# Designing a minibinder for a HEAT repeat protein from Gimesia panareensis

The surface the binder covers on this HEAT repeat protein is made mostly of helices, with some adjoining loops, and mixes nonpolar side chains with charged and polar ones. The binder is a 66-residue minibinder. All structures and changes in binding described here come from a computational model, and none has been measured.

Target sequence: MVGVRKTERERMESDEKQVRQAIEYLLGIDKTEHWPATDPPIPMSPEDYGVVSAMSLGKMNVPTAESMAALIYGAIHFDDPYVKIACSEAISDINLKLAKSIFYLQTMDTDSDVRERAFELLWNSDTADLGLARSVRDRLLHDPDEFVRSTASRYIDP

Starting binder sequence: MSDEFDDEFLRNLFEGMDEEEFEEFLEELKEKRRQLGRGPNTEERIDPAEARFRSVFQRVLEERER

This is the structural model for those sequences.
């Protein structure tokens, strides 16, 4: 099996390429035109592409400043709520303390699905001290979106 | 740049996974879709992304066994 075993240098180079590719997918650019053809052709949605890229970055052994920057940028600036939440969840796999700050920012997102899901993530990640999560809940009880209000109302102090 | 590039990305992603880990990955992806309003209301169809991921993972498994 020597032919499939990578040297330490080759493994490091492959990991760096994987990270660069995932970052390109998150930060670019119409990636759907670059998905490989399959037989038979299987179209993939742009958001699946971004979500898989975010998950890949979150599972890296050694996060880099660039990979973290891409995840943070994606969590805040991408259009698709799937990708945004996948980015913040990936951050939580790496650094939960940072992820809580990102979830908090996402509870102010223009997309109501992002606000709703980020609040749930914040509440469930802040189990020892619900101070920040309570503050967010109290704000979201007055959210313009009916479903965000309903979700916030279900989270009651123990 | 090339179509092989994207297949290599997925193969590298799946390359250390056993079958249980791969199924957990797929379930995590499906759960994210459901939680954001993309649930299985159209479960009568095979999800194209899942089919592709399974095809790539099967090739990874075959390469391990020769």
């Amino acid at each position: 099996m020597v032919g499939v075993r990578k040297t330490e240098r080759e493994r490091m180079e492959s990991d760096e390429k994987q990270v660069r590719q995932a970052i390109e997918y998150l930060l670019g650019i119409d990636k759907t035109e670059h998905w490989p053809a399959t037989d038979p052709p299987i179209p993939m949605s742009p958001e699946d592409y971004g979500v898989v890229s975010a998950m890949s970055l979150g599972k890296m052994n050694v996060p880099t400043a660039e990979s973290m920057a891409a995840l943070i940028y994606g969590a805040i600036h991408f259009d698709d709520p799937y990708v945004k939440i996948a980015c913040s969840e990936a951050i939580s796999d790496i650094n939960l303390k940072l992820a809580k700050s990102i979830f908090y920012l996402q509870t102010m997102d223009t997309d109501s699905d992002v606000r709703e899901r980020a609040f749930e993530l914040l509440w469930n990640s802040d189990t020892a001290d619900l101070g920040l999560a309570r503050s967010v809940r109290d704000r979201l009880l007055h959210d313009p979106d009916e479903f965000v209000r309903s979700t916030a109302s279900r989270y009651i102090d123990p | 740049m090339s179509d092989e590039f994207d297949d290599e990305f997925l193969r590298n992603l799946f390359e250390g996974m056993d079958e249980e880990e791969f199924e957990e990955f797929l379930e995590e992806l499906k759960e994210k879709r459901r939680q954001l309003g993309r649930g299985p209301n159209t479960e009568e169809r095979i999800d194209p992304a899942e089919a592709r991921f399974r095809s790539v993972f099967q090739r990874v498994l075959e390469e391990r066994e020769r």

Each trial makes one edit to the current lead, the best design up to that point. The first lead is the starting binder, which the model cannot place on the target with confidence.

Trial 1. Binder Arg66 to Phe changes the last residue of the chain, which has no reliable contacts. When it is introduced, the predicted complex is about as tight as before, and the edit is not kept. Phe66 only grazes target Met1 and Val2, probably too little contact to anchor the binder.

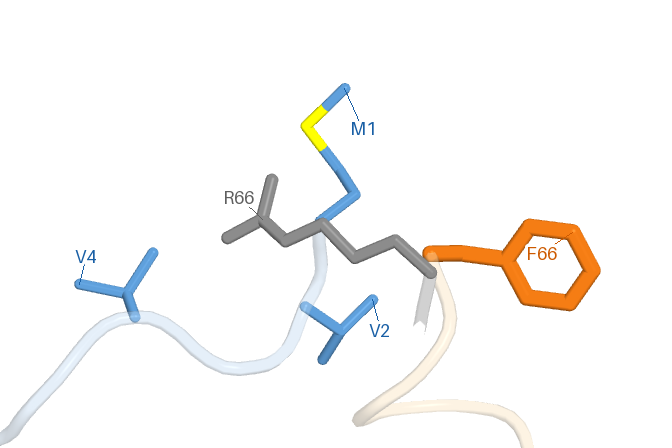
Arg66 to Phe near target Met1, Val2 and Val4, with the old side chain in gray, the new one in orange and target residues in blue. In every panel, a dashed line is a polar contact in that particular model; some don't hold up in repeat predictions, and the text doesn't count them.

Trial 2. Binder Asp6 to Val removes a charge from the loop before helix 1, where no partner can yet be assigned. Applied to the current lead, the edit disfavors binding in the model and is dropped. The binder's position remains uncertain, so contacts cannot explain the loss.

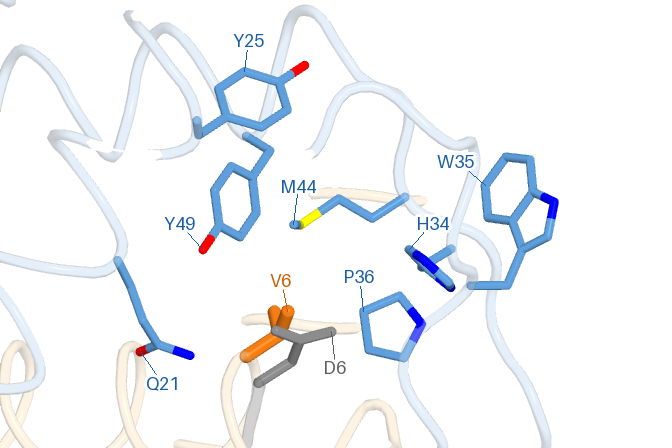
Asp6 to Val, with target Tyr25, Trp35, Pro36 and Tyr49 among the residues drawn.

Trial 3. Binder Arg52 to Lys exchanges one positive side chain for another in helix 3, also without known contacts. From what the model says, this likely has little effect on binding, and Arg52 stays. So conservative a swap leaves the docking unresolved.

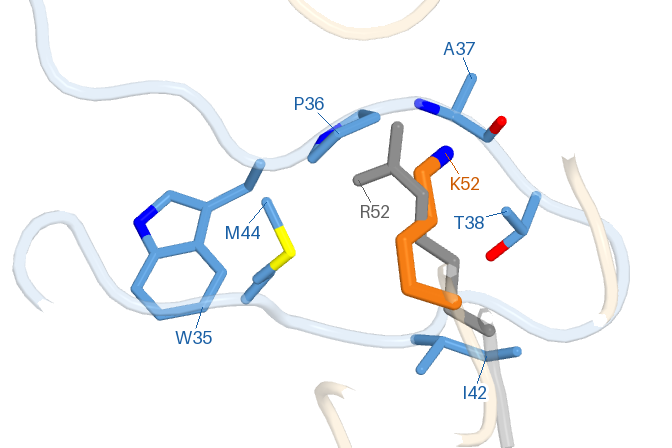
Arg52 to Lys, shown with target Trp35, Pro36, Ile42 and Met44.

Trial 4. Binder Asp3 to Glu lengthens an acidic loop residue that has no established partner. Predicted binding to the target is steady, and the edit is set aside. The charge is unchanged, and there is still no trustworthy complex to interpret.

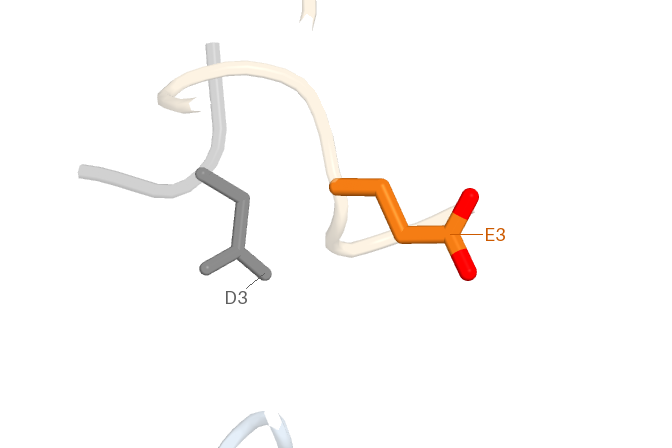
Asp3 to Glu, with the old binder laid onto the new pose and no target residue close enough to draw.

Trial 5. Binder Phe53 to Thr replaces a large aromatic residue in helix 3, whose contacts are undefined, with a small, branched one. Modelled in complex with the target, this variant is seemingly a far stronger binder, and it becomes the current lead. The binder now takes a definite position, with Thr53 against target Met44. That contact is modest for so large a gain, so removing the bulky ring may be what lets the helices settle onto the target.

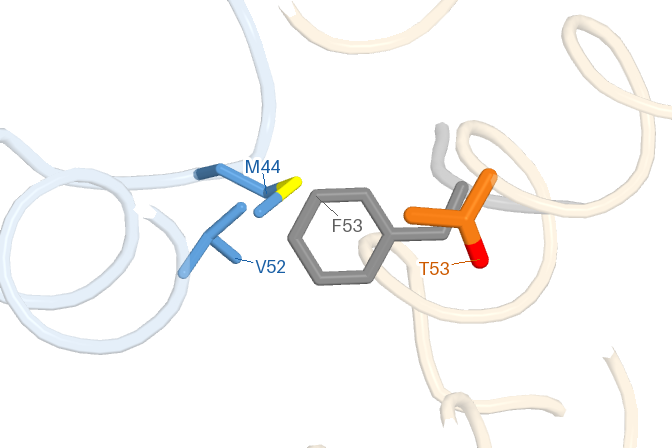
Phe53 to Thr beside target Met44 and Val52.

Trial 6. Binder Arg38 to His alters the loop after helix 2, where the arginine hydrogen-bonds to target Ser45 and forms salt bridges with Glu47 and Asp48. With this edit the modelled complex is weaker, so Arg38 is retained. His38 hydrogen-bonds to target Glu116 instead, while binder Leu29 gains target Val51 and binder Ala49 loses target Met44. Histidine is shorter and mostly uncharged, which likely makes it a poor substitute among acidic residues.

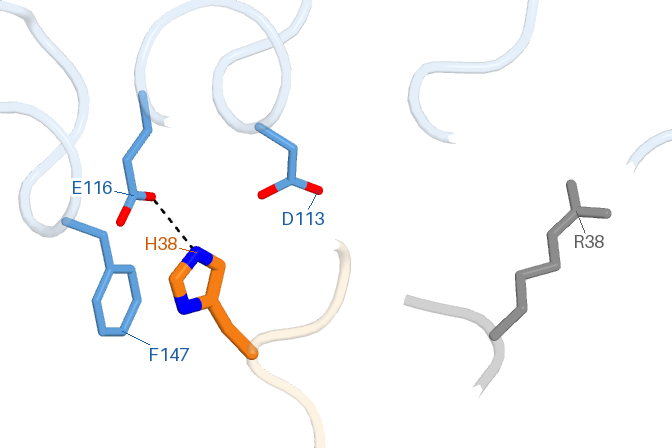
Arg38 to His with target Asp113, Glu116 and Phe147, the old binder laid onto the new pose.

Trial 7. Binder Leu13 to Ser affects a helix 1 residue in only light contact with target Gln18, Val52 and Ser56. In the model the edit strongly disfavors binding, and it is discarded. The binder no longer docks reliably. Leucine's slight contacts hardly account for this, but a small polar residue may weaken the helix or the nonpolar face it presents.

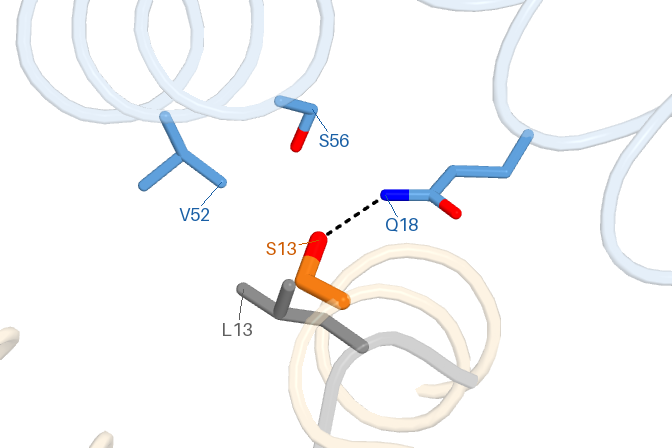
Leu13 to Ser, shown with target Gln18, Val52 and Ser56.

Trial 8. Binder Phe9 to His changes a helix 1 ring that rests against target Gln21, Ala22, Val52 and Ser53. The model indicates that this likely diminishes binding greatly, and Phe9 stays. No dependable placement survives. Histidine's smaller, polar ring probably fills this site less well and costs more to bury against alanine and valine.

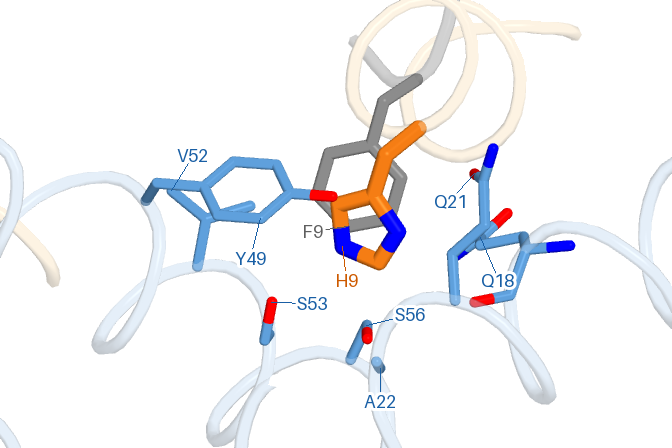
Phe9 to His among target residues including Gln21, Ala22, Tyr49, Val52 and Ser53.

Trial 9. Binder Leu29 to Phe enlarges a helix 2 side chain that lies on target Val52 and Met55. Computed binding to the target is higher, and the edit joins Thr53 in the current lead. Phe29 keeps both contacts and also reaches target Met44, Asp48 and Val51, so the broader ring appears to cover this largely nonpolar patch more fully.

Other contacts shift too. Binder Phe9 gains a backbone hydrogen bond to target Gln21 but leaves Ala22 and Ser53. Binder Leu10 meets target Met44 as binder Ala49 loses it, and binder Leu13 settles on target Val52.

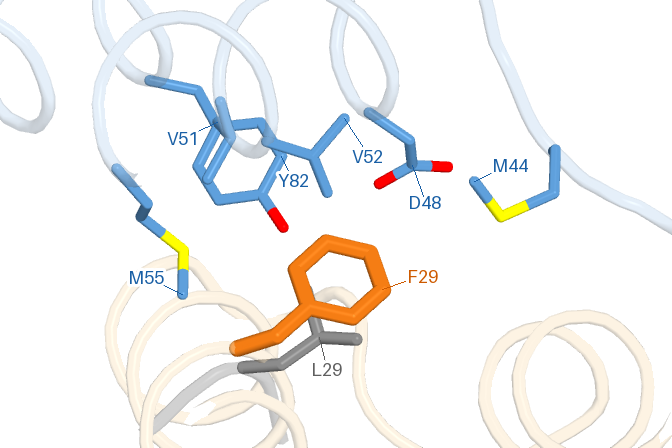
Leu29 to Phe with target Met44, Asp48, Val51, Val52, Met55 and Tyr82.

Trial 10. Binder Thr53 to Gln lengthens a residue that by now has no consistent contact with the target. This variant is seemingly a much weaker binder in the model, so Thr53 remains. The docking becomes uncertain again. Both phenylalanine and glutamine are larger than threonine, which suggests limited room here, perhaps within the binder's own fold.

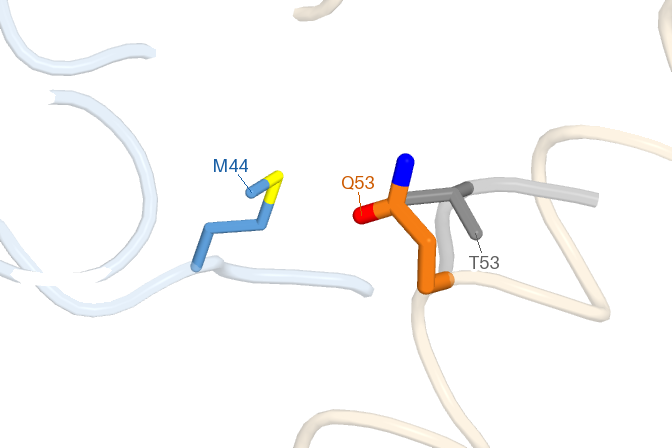
Thr53 to Gln near target Met44.

Trial 11. Binder Leu13 to Phe puts a ring where leucine now sits against target Gln18, Val52 and Ser56. When it is introduced, the predicted complex is essentially no different in strength, and Leu13 is kept. Phe13 touches the same residues and adds a backbone hydrogen bond to Gln18. Binder Leu10 gains target Val52, but binder Phe25 loses target Lys59 and binder Arg38 loses its salt bridge to target Glu47. Taken with the serine result, this suggests that the position needs a sizeable nonpolar residue, with no clear reward for an aromatic one.

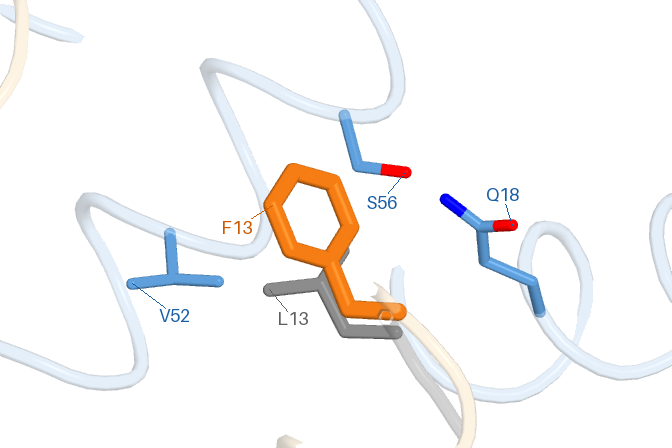
Leu13 to Phe beside target Gln18, Val52 and Ser56.

Trial 12. Binder Asp7 to Met replaces a loop residue that both hydrogen-bonds to target Tyr49 and lies against it. Applied to the current lead, the edit is predicted to disfavor binding and is not adopted. Met7 finds no lasting partner. Binder Asp6 moves against Tyr49, while binder Phe5 comes away from target Pro36 and Ile42. The aspartate's hydrogen bond probably helps hold this whole loop in place.

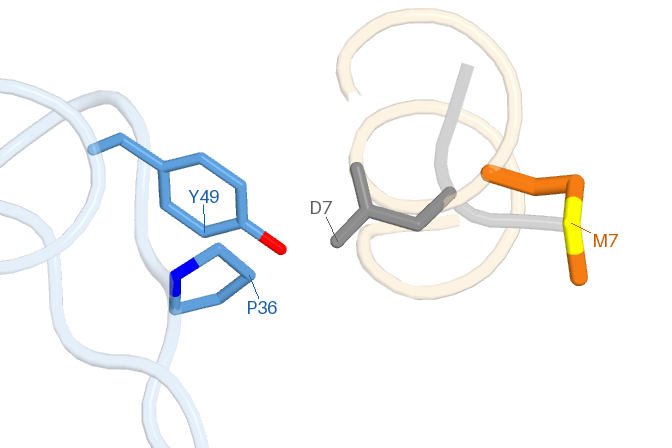
Asp7 to Met, shown with target Pro36 and Tyr49.

Trial 13. Binder Arg38 to His is tried again, now with Phe29 present and the arginine forming salt bridges to target Glu47 and Asp80 and resting on Tyr82. According to the model, it likely diminishes binding, and Arg38 stays. His38 keeps only the Tyr82 contact. Binder Phe9 gains target Ala22 and binder Leu36 gains target Ile85, but the Phe9 hydrogen bond to Gln21, the Leu13 contact with Val52 and the Phe25 contact with Lys59 disappear. Both histidine trials point to the value of a long, positive side chain here.

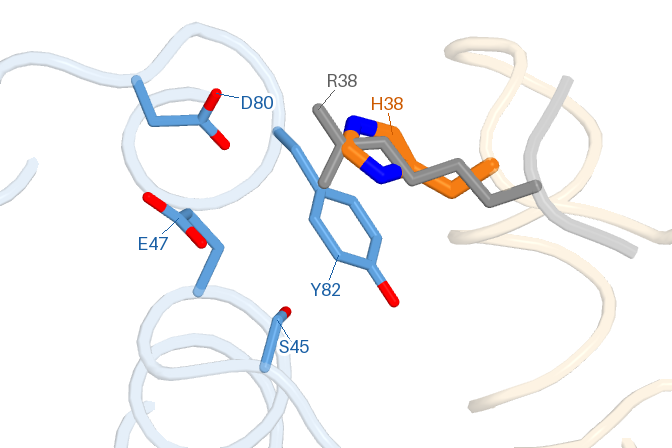
Arg38 to His with target Ser45, Glu47, Asp80 and Tyr82.

Trial 14. Binder Arg33 to Glu reverses the charge of a helix 2 residue that forms a salt bridge with target Asp48. Predicted binding is far lower, and the edit is rejected. The model can no longer seat the binder with confidence, plausibly because attraction to Asp48 has turned into repulsion.

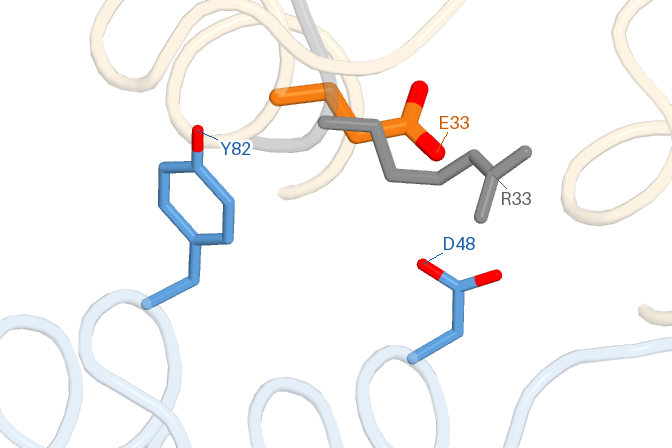
Arg33 to Glu beside target Asp48 and Tyr82.

Trial 15. Binder Arg52 to Tyr changes a helix 3 residue that leans on target Met44. Modelled with the target, the variant is seemingly a stronger binder, and it becomes the current lead. Tyr52 spreads across target Ile42, Pro43 and Met44. Binder Leu36 also gains target Pro81, though binder Phe25 loses Lys59 and binder Arg38 loses Glu47. A flat ring likely suits this nonpolar loop better than a flexible, charged chain. The earlier lysine offered no such ring, although it was tested before the binder had a defined position.

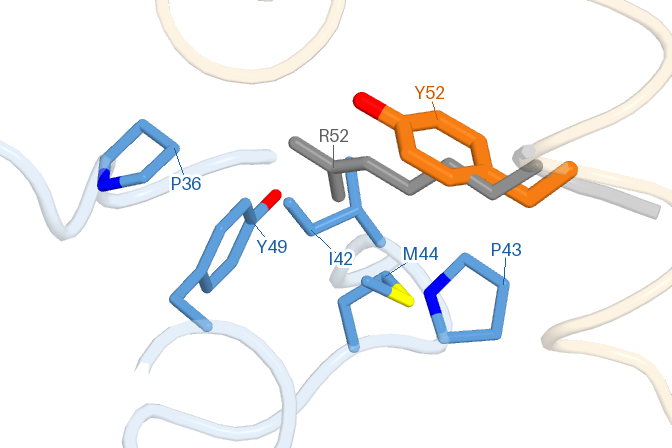
Arg52 to Tyr with target Pro36, Ile42, Pro43, Met44 and Tyr49.

Trial 16. Binder Gly16 to Pro stiffens the loop after helix 1, where glycine just brushes target Arg11. When it is introduced, the computed complex is about as tight as before, and Gly16 is kept. Pro16 makes no persistent contact, so this position seems to contribute little to the interface.

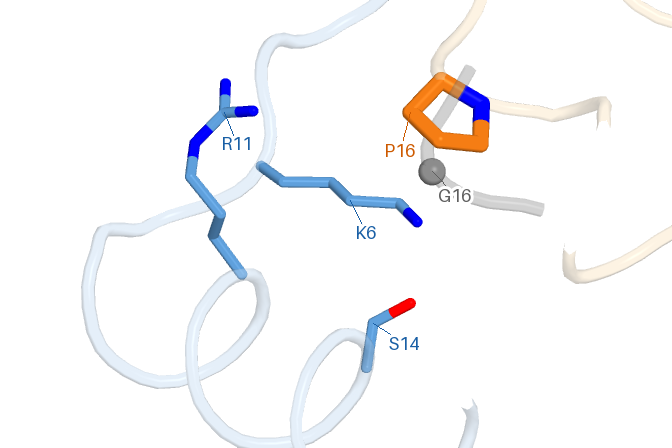
Gly16 to Pro near target Lys6, Arg11 and Ser14.

The best design overall comes from trial 15 and carries Phe53 to Thr, Leu29 to Phe and Arg52 to Tyr. Its interface is modelled with confidence, and it is predicted to bind far better than the starting design.

Final binder sequence: MSDEFDDEFLRNLFEGMDEEEFEEFLEEFKEKRRQLGRGPNTEERIDPAEAYTRSVFQRVLEERER

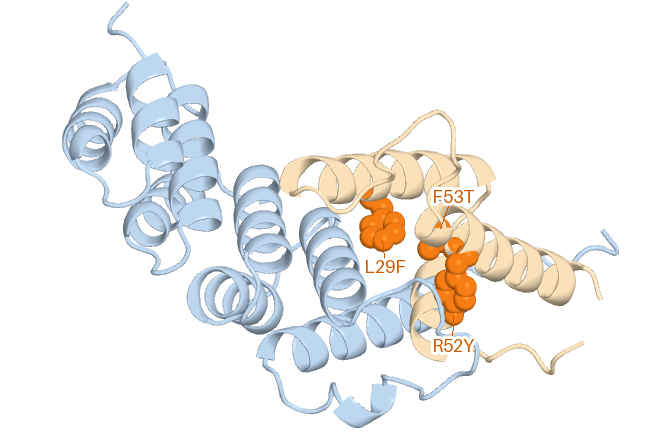
The whole final complex, with the target in pale blue, the binder in pale orange and side chains that differ from the start as orange spheres.

The predictions favor a binder that covers the target's nonpolar surface with large side chains. Binder Phe29 lies across target Met44, Val51, Val52 and Met55, binder Phe9 meets target Gln21, Tyr25, Tyr49 and Val52, and binder Tyr52 covers the target loop from Ile42 to Met44. Binder position 13 does best with leucine or phenylalanine, and position 53 with compact threonine, although neither is a main contact in the final model.

Around that center, the predictions favor matched polar groups: binder Arg33 against target Asp48, binder Arg38 against target Asp80 and Tyr82, and binder Asp7 hydrogen-bonded to target Tyr49. The final model also has salt bridges from binder Glu15, Glu28 and Lys32 to target Lys6, Lys59 and Glu89 respectively, though no trial tests them. What the predictions disfavor is a polar residue at binder position 9 or 13, a larger one at 53, a negative charge at 33, and the loss of the arginine at 38 or the hydrogen-bonding aspartate at 7.